# Reshaping a nanobody against an IPT/TIG domain

The surface this nanobody covers is a stretch of beta strands and neighbouring loops, lined largely with alanine, valine and leucine. It belongs to an IPT/TIG domain-containing protein from Betaproteobacteria. Every structure and binding change here is computed, not measured.

Target sequence: MNFLKLRRVVWATLFVCGTAMAAPHASVPSVATVGRPVAVTGGGFNPGALISVRVTGPGDTVSMAAVVVAADGSLTHTLVVAQDGAHRVQLLLADGSAATPELLFQATR

Starting nanobody: QVKLEESGGGLVQAGRSLRLSCAASEHLSNIYIAGWFRQAPGKERESVAVITISDGETSYADSVKGRFTISRDNAKKTLYLQMNSLKPEDTAVYYCAAVTTKYKPSYSWGQGTQVTVSS

A model of the two together, with the target as the first chain:
């Protein structure tokens, strides 16, 4: 077997994998106050990408907003919720797939 | 599914302004998110500006902040992009897009309008 052929295949595979910088990530405070701003922050997104922010709250309430990813791959989005209780935040890519794991927070009065 | 039609593209000198329009087939209250995207030759499509219809909040790409303004006119069912201080780097096909589904974003796209900025 030619070792040069094997090295070329491995190099090409690593080159493709090596184009990924960081996995997208996001966070939100686990507890928030109703009527007060809550920041969703994140990084590792493709610069200039559109991220939809879906918030699901008590009573199956759903809201949708959008944010453009900054040049450094970061994003920030401010939420204000009207109900106390559990809220779920899903960041979505333009194709509707999840960009990050779902985030959870509890809103209190 | 909403139909979108862009207009207002053309050839313009650097430093000048242009306003794009996007006529929607439905009242804007049926739309959750609307926005402008662009694709230059040999590049991937990128977000330019987006607006959340319910509260009017906007978000912009860093490359256009302070120069471009997204807006809407609910009575005319029209989305706008005001492009000021245009640069050759703004040359692209500009697309209007909208999301009418609240659970999973599914974008409806226009056909695009060419904007060419000459030095």
């Amino acid at each position: 077997m030619n070792f040069l052929k094997l090295r070329r295949v491995v190099w090409a595979t690593l080159f493709v994998c090596g184009t990924a910088m960081a996995a997208p990530h996001a966070s939100v405070p686990s507890v928030a106050t109703v009527g007060r701003p809550v920041a969703v922050t994140g990084g590792g997104f493709n610069p200039g990408a559109l991220i939809s922010v879906r918030v699901t709250g008590p009573g199956d309430t759903v809201s949708m907003a959008a944010v453009v990813v900054a040049a450094d791959g970061s994003l920030t989005h401010t939420l204000v919720v009207a109900q106390d209780g559990a809220h779920r935040v899903q960041l979505l890519l333009a194709d509707g797939s999840a960009a990050t794991p779902e985030l959870l927070f509890q809103a209190t009065r | 599914q909403v139909k979108l039609e862009e207009s207002g593209g053309g050839l313009v000198q650097a430093g000048r302004s242009l306003r794009l329009s996007c006529a929607a087939s439905e009242h804007l209250s049926n739309i959750y998110i609307a926005g402008w995207f662009r694709q230059a030759p040999g590049k991937e499509r990128e977000s330019v500006a987006v607006i959340t219809i319910s509260d009017g909040e906007t978000s912009y790409a860093d490359s256009v902040k302070g120069r471009f303004t997204i807006s809407r006119d609910n009575a005319k069912k029209t989305l706008y992009l005001q492009m000021n201080s245009l640069k050759p780097e703004d040359t692209a096909v500009y697309y209007c897009a909208a999301v009418t589904t609240k659970y999973k974003p599914s974008y409806s796209w226009g056909q695009g309008t060419q904007v060419t900025v000459s030095s």

Numbering runs sequentially along each chain, with no antibody scheme. Mutations are always in the nanobody, whose binding loops are CDR1, CDR2 and CDR3. Each design is compared with its parent, the best design so far.

## Thr52 to Glu, Tyr103 to Phe, Lys104 to Arg

Problem: What are these mutations likely to do to binding?

Solution: Likely diminish it greatly. In the parent, CDR2's Thr52 rests on target Ala65 and hydrogen-bonds to the backbone of target Ala66. In CDR3, Tyr103's backbone bonds to target Arg54, and Lys104 lies against target Gly96. The variant has no reliable docked structure, so its contacts are unknown. The CDR3 changes are conservative, which makes a charge beside alanines the main suspect.

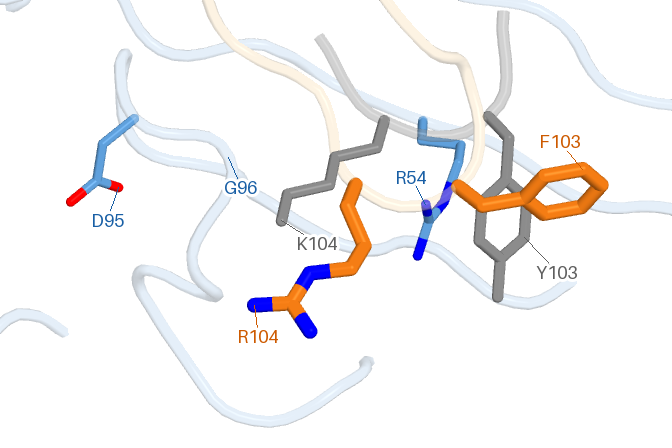
Tyr103 to Phe and Lys104 to Arg near target Arg54, Asp95 and Gly96, with old side chains gray, new ones orange and target residues blue. These views use one predicted model apiece and draw its polar contacts as dashes; only those that persist from model to model count as bonds in the text.

## Thr52 to Glu, Lys102 to Pro

Problem: How does this pair change binding?

Solution: It sharply erodes predicted binding. CDR3's Lys102 only grazes target Arg54, Val62 and Met64 in the parent, and the variant finds no convincing fit. Glu52 is the shared feature, and burying its carboxylate without a partner could be costly.

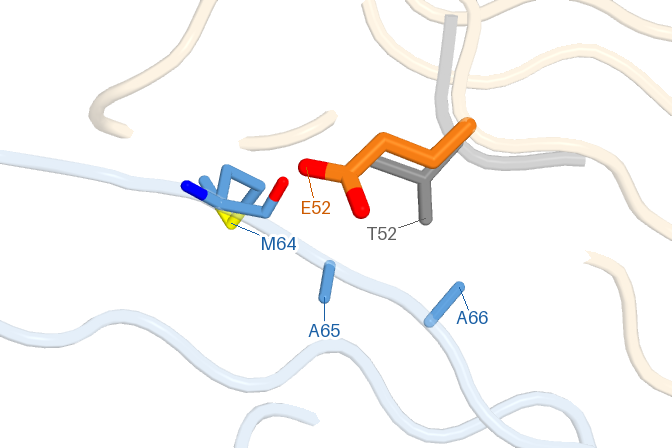
Thr52 to Glu beside target Met64, Ala65 and Ala66.

## Val50 to Ile, Ser59 to Trp, Pro105 to Ala

Problem: Does binding survive these mutations intact?

Solution: No, it is predicted to weaken severely. In CDR2, Val50 sits against target Leu50, Ala66 and Val68, while Ser59 touches target Val67 and bonds to the backbone of target Val68. CDR3's Pro105 covers target Leu92 and Gly96. No dependable complex emerges, perhaps because two enlarged side chains crowd the target's strand.

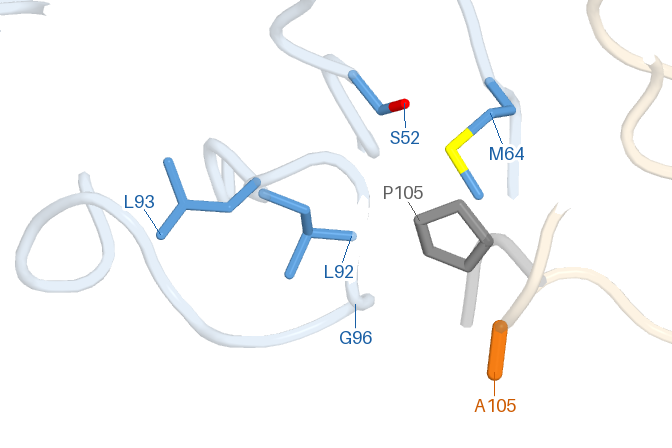
Pro105 to Ala, overlaid on the parent's pose, near target Met64, Leu92 and Gly96.

## Thr52 to Glu, Thr100 to Pro, Tyr103 to Arg

Problem: What is the binding consequence of this variant?

Solution: Greatly reduced predicted binding, with no trustworthy pose. Thr100 in CDR3 has no stable target contact to lose, though proline could distort the loop, and Arg103 might repel target Arg54. Glu52 now appears in three poor designs, but never alone.

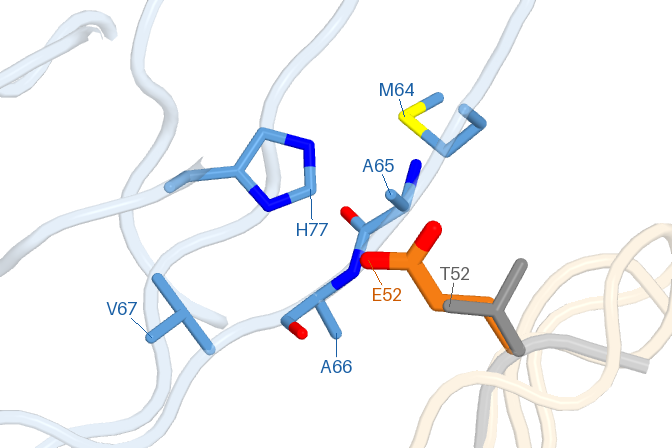
Thr52 to Glu, overlaid on the parent's pose, near target Ala65, Ala66 and Val67.

## Ser106 to Lys, Tyr107 to Phe

Problem: Should this CDR3 pair go into the affinity-maturation round?

Solution: Yes; it is predicted to boost binding. Phe107 keeps tyrosine's contacts with target Leu50 and Ala94, and Pro105 gains one with target Ser52. Neither serine nor lysine at 106 holds a steady contact. Shedding a hydroxyl may suit this greasy patch, though the two mutations are not separated. This design becomes the parent.

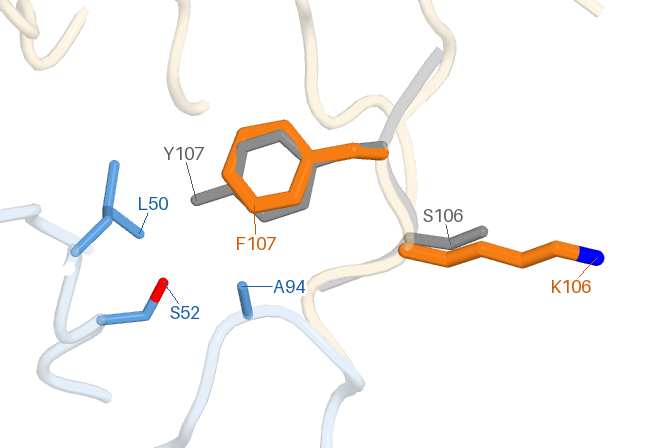
Tyr107 to Phe and Ser106 to Lys near target Leu50, Ser52 and Ala94.

## Tyr32 to Leu, Thr52 to Val, Lys102 to Pro

Problem: What is this trio likely to do to binding?

Solution: Likely enhance it. Lys102 leans on target Val62 in the parent. Pro102 keeps that contact, adds target Met64 and bonds through its backbone to target Arg54, possibly helped by a stiffer loop. Val52 stays on target Ala65 but gives up threonine's hydrogen bond. CDR1's Leu32, like the tyrosine, only brushes target Met64.

Elsewhere, framework Ser47 gains packing against target Leu50, while Ile33 leaves target Ala65 and Pro105 leaves target Ser52. All three mutations carry forward. Pro102's presence here strengthens the earlier suspicion of Glu52.

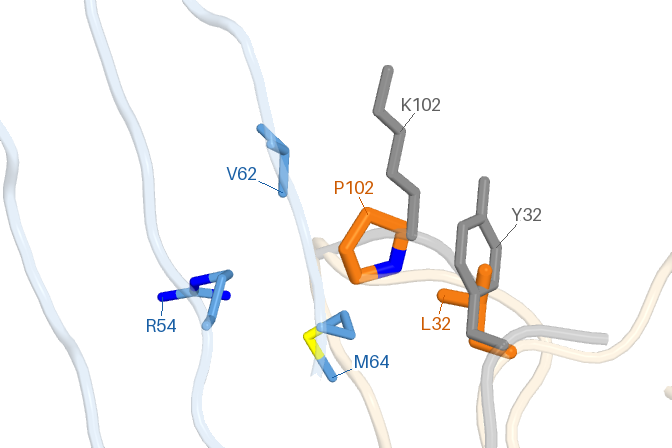
Lys102 to Pro and Tyr32 to Leu near target Arg54, Val62 and Met64.

## Val50 to Ile, Lys106 to Ile, Phe107 to Leu

Problem: Briefly, how do these mutations change binding?

Solution: They badly erode predicted binding. In the new parent, Lys106 rests against target Asp95, and Phe107 adds a backbone hydrogen bond with target Ala94 to its packing. The variant cannot be placed with confidence. It drops both a favorable charge and an aromatic ring, and Ile50 may again be too bulky.

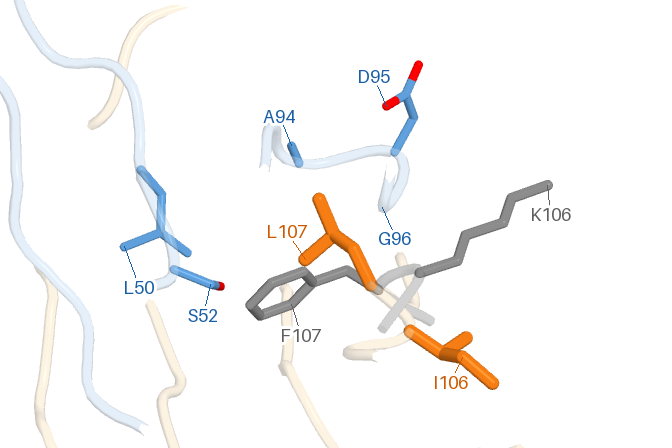
Phe107 to Leu and Lys106 to Ile near target Leu50, Ala94 and Asp95.

## Val52 to Gln, Lys106 to Leu, Phe107 to Tyr

Problem: Does binding come through these changes intact?

Solution: No, modelled binding falls steeply. Gln52 still meets target Ala65, but Leu106 hardly reaches target Asp95. Tyr107 keeps target Leu50 while losing both packing and hydrogen bond at target Ala94. Ile33 regains target Ala65, and Ser47 loses its packing on target Leu50. A loosened end of CDR3 is a plausible cause.

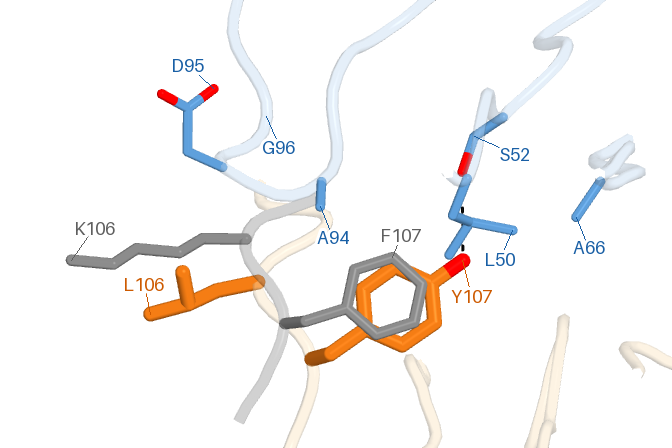
Phe107 to Tyr and Lys106 to Leu near target Leu50, Ala94 and Asp95.

## Pro102 to Ile, Tyr103 to Arg, Pro105 to Thr

Problem: How would you summarise this variant's effect on binding?

Solution: Much reduced predicted binding. Ile102 holds target Arg54 and Val62 but loses Met64. Thr105 keeps proline's contacts with target Met64 and Leu92 but loses Gly96. Tyr103 skims target Arg54 and Val62, whereas Arg103 skims only the like-charged Arg54. Removing two prolines may also leave CDR3 too flexible.

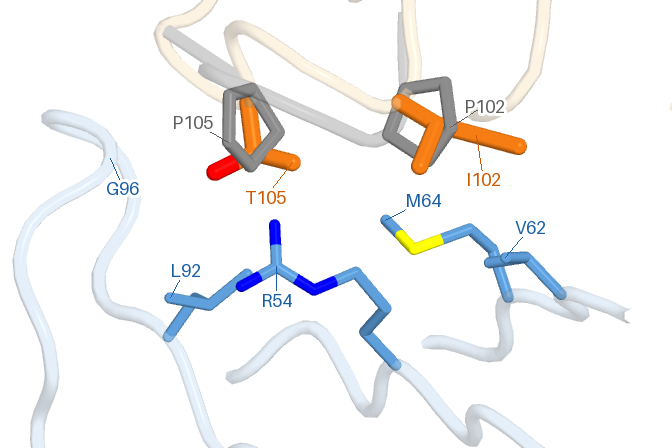
Pro105 to Thr and Pro102 to Ile near target Val62, Met64, Leu92 and Gly96.

## Ile33 to Val, Tyr103 to Ile, Lys106 to Met

Problem: Do these mutations belong in the affinity-maturation round?

Solution: No; they are predicted to undermine binding heavily, and no credible pose results. CDR1's Ile33 spans target Met64 and Ala66, which valine may be too short to do. Met106 removes the charge beside target Asp95, while Tyr103 has only faint contacts to lose.

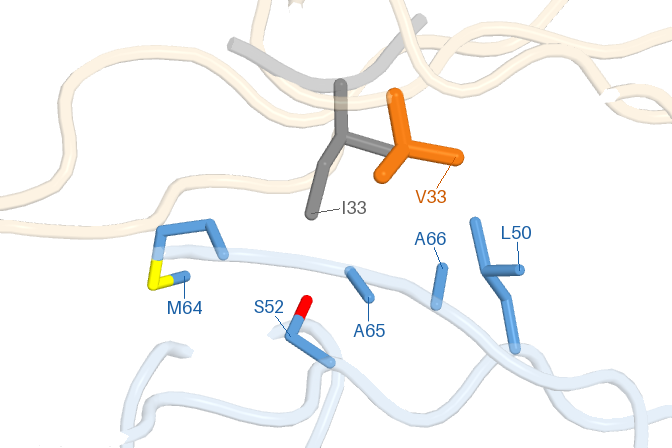
Ile33 to Val near target Met64, Ala65 and Ala66.

## Asn30 to Ser, Ala34 to Met, Pro102 to Lys

Problem: What will these changes probably do to binding?

Solution: Probably diminish it a great deal. Lys102 still lies on target Val62 and Met64, but trades the bond to target Arg54 for one to the backbone of target Val62. Neither CDR1 position engages the target steadily, before or after. Lost rigidity at 102 or internal crowding by Met34 could be responsible.

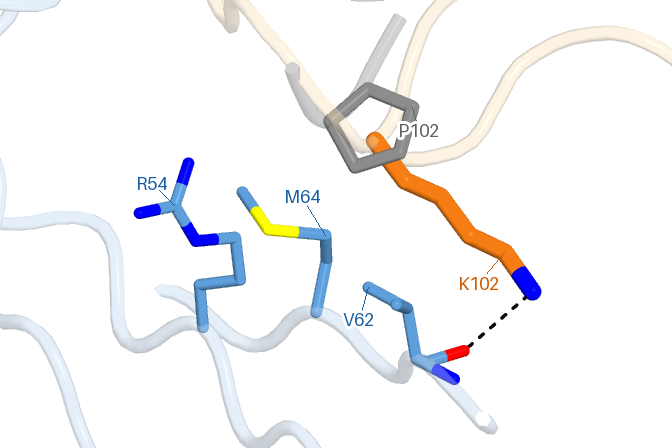
Pro102 to Lys near target Arg54, Val62 and Met64.

## Val50 to Ala, Tyr103 to Val, Pro105 to Ala

Problem: In short, how does shrinking these residues change binding?

Solution: It leaves predicted binding about as is, and the parent stays. Ala50 keeps target Leu50 but loses Ala66 and Val68. Val103 just grazes target Arg54, Ala105 retains only light contacts around target Leu92, and Ser47 loses hydrogen bonds to the backbone of target Gly48 and Leu50. The contacts do not explain why this costs so little.

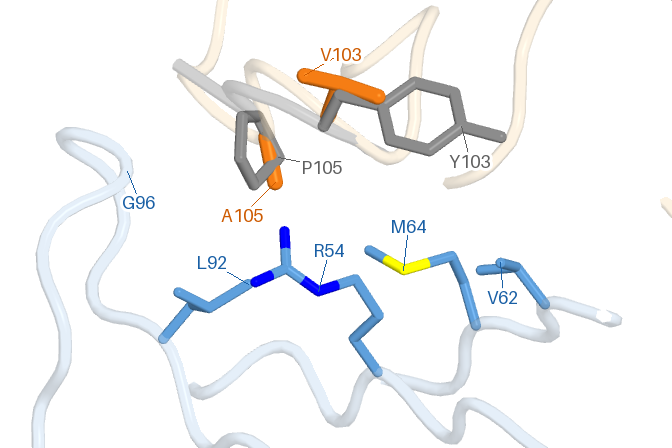
Pro105 to Ala and Tyr103 to Val near target Arg54, Met64, Leu92 and Gly96.

## Ile33 to Pro, Val52 to Arg, Lys106 to Arg

Problem: Does binding survive this combination intact?

Solution: No, it is expected to weaken drastically, with no reliable complex. Arg106 preserves the charge near target Asp95, so suspicion falls on the others. Proline may disturb the strand contacts made by Ile33, and Arg52 puts a long, charged side chain where valine meets target Ala65.

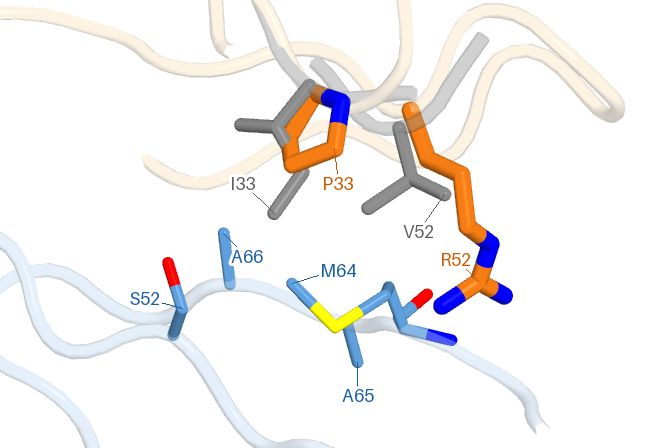
Val52 to Arg and Ile33 to Pro, overlaid on the parent's pose, near target Met64, Ala65 and Ala66.

## Pro102 to Ser, Phe107 to Ala

Problem: What is the upshot of this pair for binding?

Solution: Strongly reduced predicted binding, and an uncertain pose. Serine offers little nonpolar surface for target Val62 and Met64, and alanine lacks the ring that covers target Leu50 and Ala94. CDR3 probably loses two footholds at once.

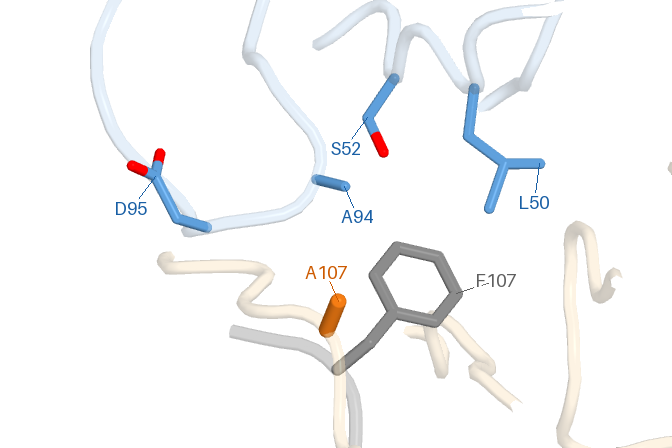
Phe107 to Ala near target Leu50, Ala94 and Asp95.

## Lys106 to Phe, Phe107 to Gly

Problem: Should this pair enter the affinity-maturation round?

Solution: No; it seems to undermine modelled binding severely. Phe106 leaves target Asp95 for Leu50, and Gly107 keeps none of phenylalanine's contacts. Pro105 shifts from target Met64 and Leu92 to Asp95, while Tyr103 settles on target Arg54. Moving the ring one position apparently rearranges the loop without replacing its hold on target Ala94.

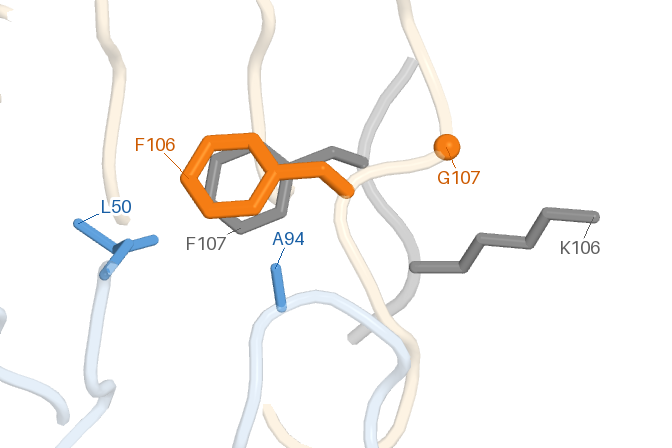
Lys106 to Phe and Phe107 to Gly near target Leu50 and Ala94, with the parent overlaid on the new pose.

## Ser54 to Gly, Val99 to Leu, Thr101 to Asp

Problem: What are these three likely to do to binding?

Solution: Likely enhance it. In CDR3, Leu99 just reaches target Ser52 and Met64, where valine has no steady contact, and Pro105 loses target Met64. Position 54 in CDR2 and position 101 in CDR3 make no lasting contact either way. Such small shifts hardly explain the gain, which may come from loop shape. This design becomes the parent.

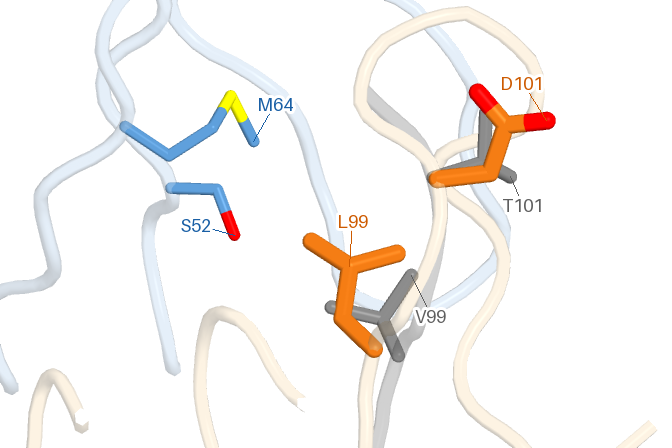
Val99 to Leu and Thr101 to Asp near target Ser52 and Met64.

## Ser59 to Thr, Leu99 to Tyr, Tyr103 to Thr

Problem: Put briefly, how do these mutations change binding?

Solution: They greatly erode predicted binding. Tyr99 hydrogen-bonds to target Ser52 and presses on Met64, but Thr103 loses the contact tyrosine makes with target Val62 in this parent. Thr59 touches target Val68 without serine's hydrogen bond or its contact with target Val67. Val50 also loses target Ala66, and framework Asp62 lets go of target Ala71. Added bulk may lever this edge away.

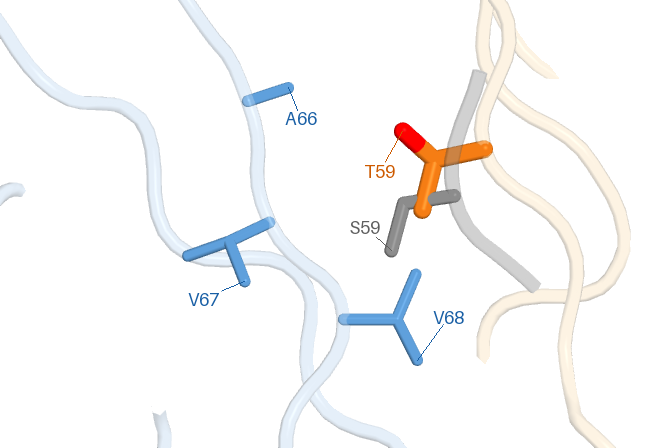
Ser59 to Thr beside target Ala66, Val67 and Val68.

## What this target wants

The best design is predicted to bind far better than the start, with a confidently modelled interface. It carries Leu32, Val52, Gly54, Leu99, Asp101, Pro102, Lys106 and Phe107.

Final nanobody: QVKLEESGGGLVQAGRSLRLSCAASEHLSNILIAGWFRQAPGKERESVAVIVIGDGETSYADSVKGRFTISRDNAKKTLYLQMNSLKPEDTAVYYCAALTDPYKPKFSWGQGTQVTVSS

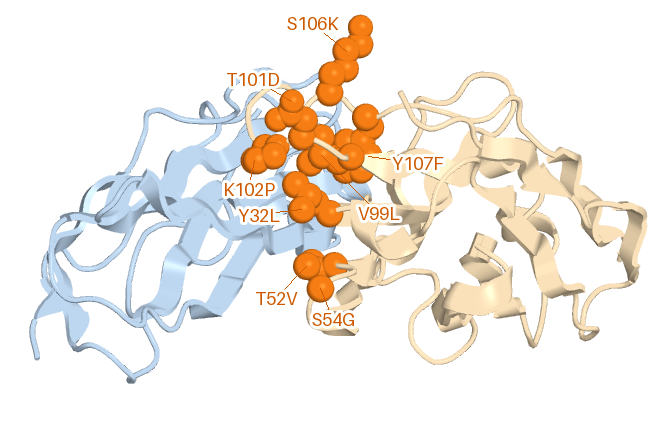
The final complex, with the target pale blue, the nanobody pale orange and side chains that differ from the start as orange spheres.

The predictions favor compact, nonpolar side chains along the target's strands: Ile33 on target Met64 and Ala66, Val50 on target Leu50 and Ala66, and Val52 on target Ala65. Framework Phe37 also covers target Leu50. Around them, Ser47, Ser59 and Asp62 hydrogen-bond to the target's backbone at Gly48 and Leu50, at Val68, and at Ala71, respectively.

In CDR3, they favor proline at 102 against target Val62 and Met64, lysine at 106 beside target Asp95, and phenylalanine at 107 over target Leu50 and Ala94. Tyr103 and Pro105 add packing, though one design tolerates smaller residues at both, together with Ala50.

The predictions disfavor long polar or charged residues at 52, extra bulk at 50 or 59, and replacing Pro102 or Phe107. Every mutation is tested in company, so these preferences remain inferences.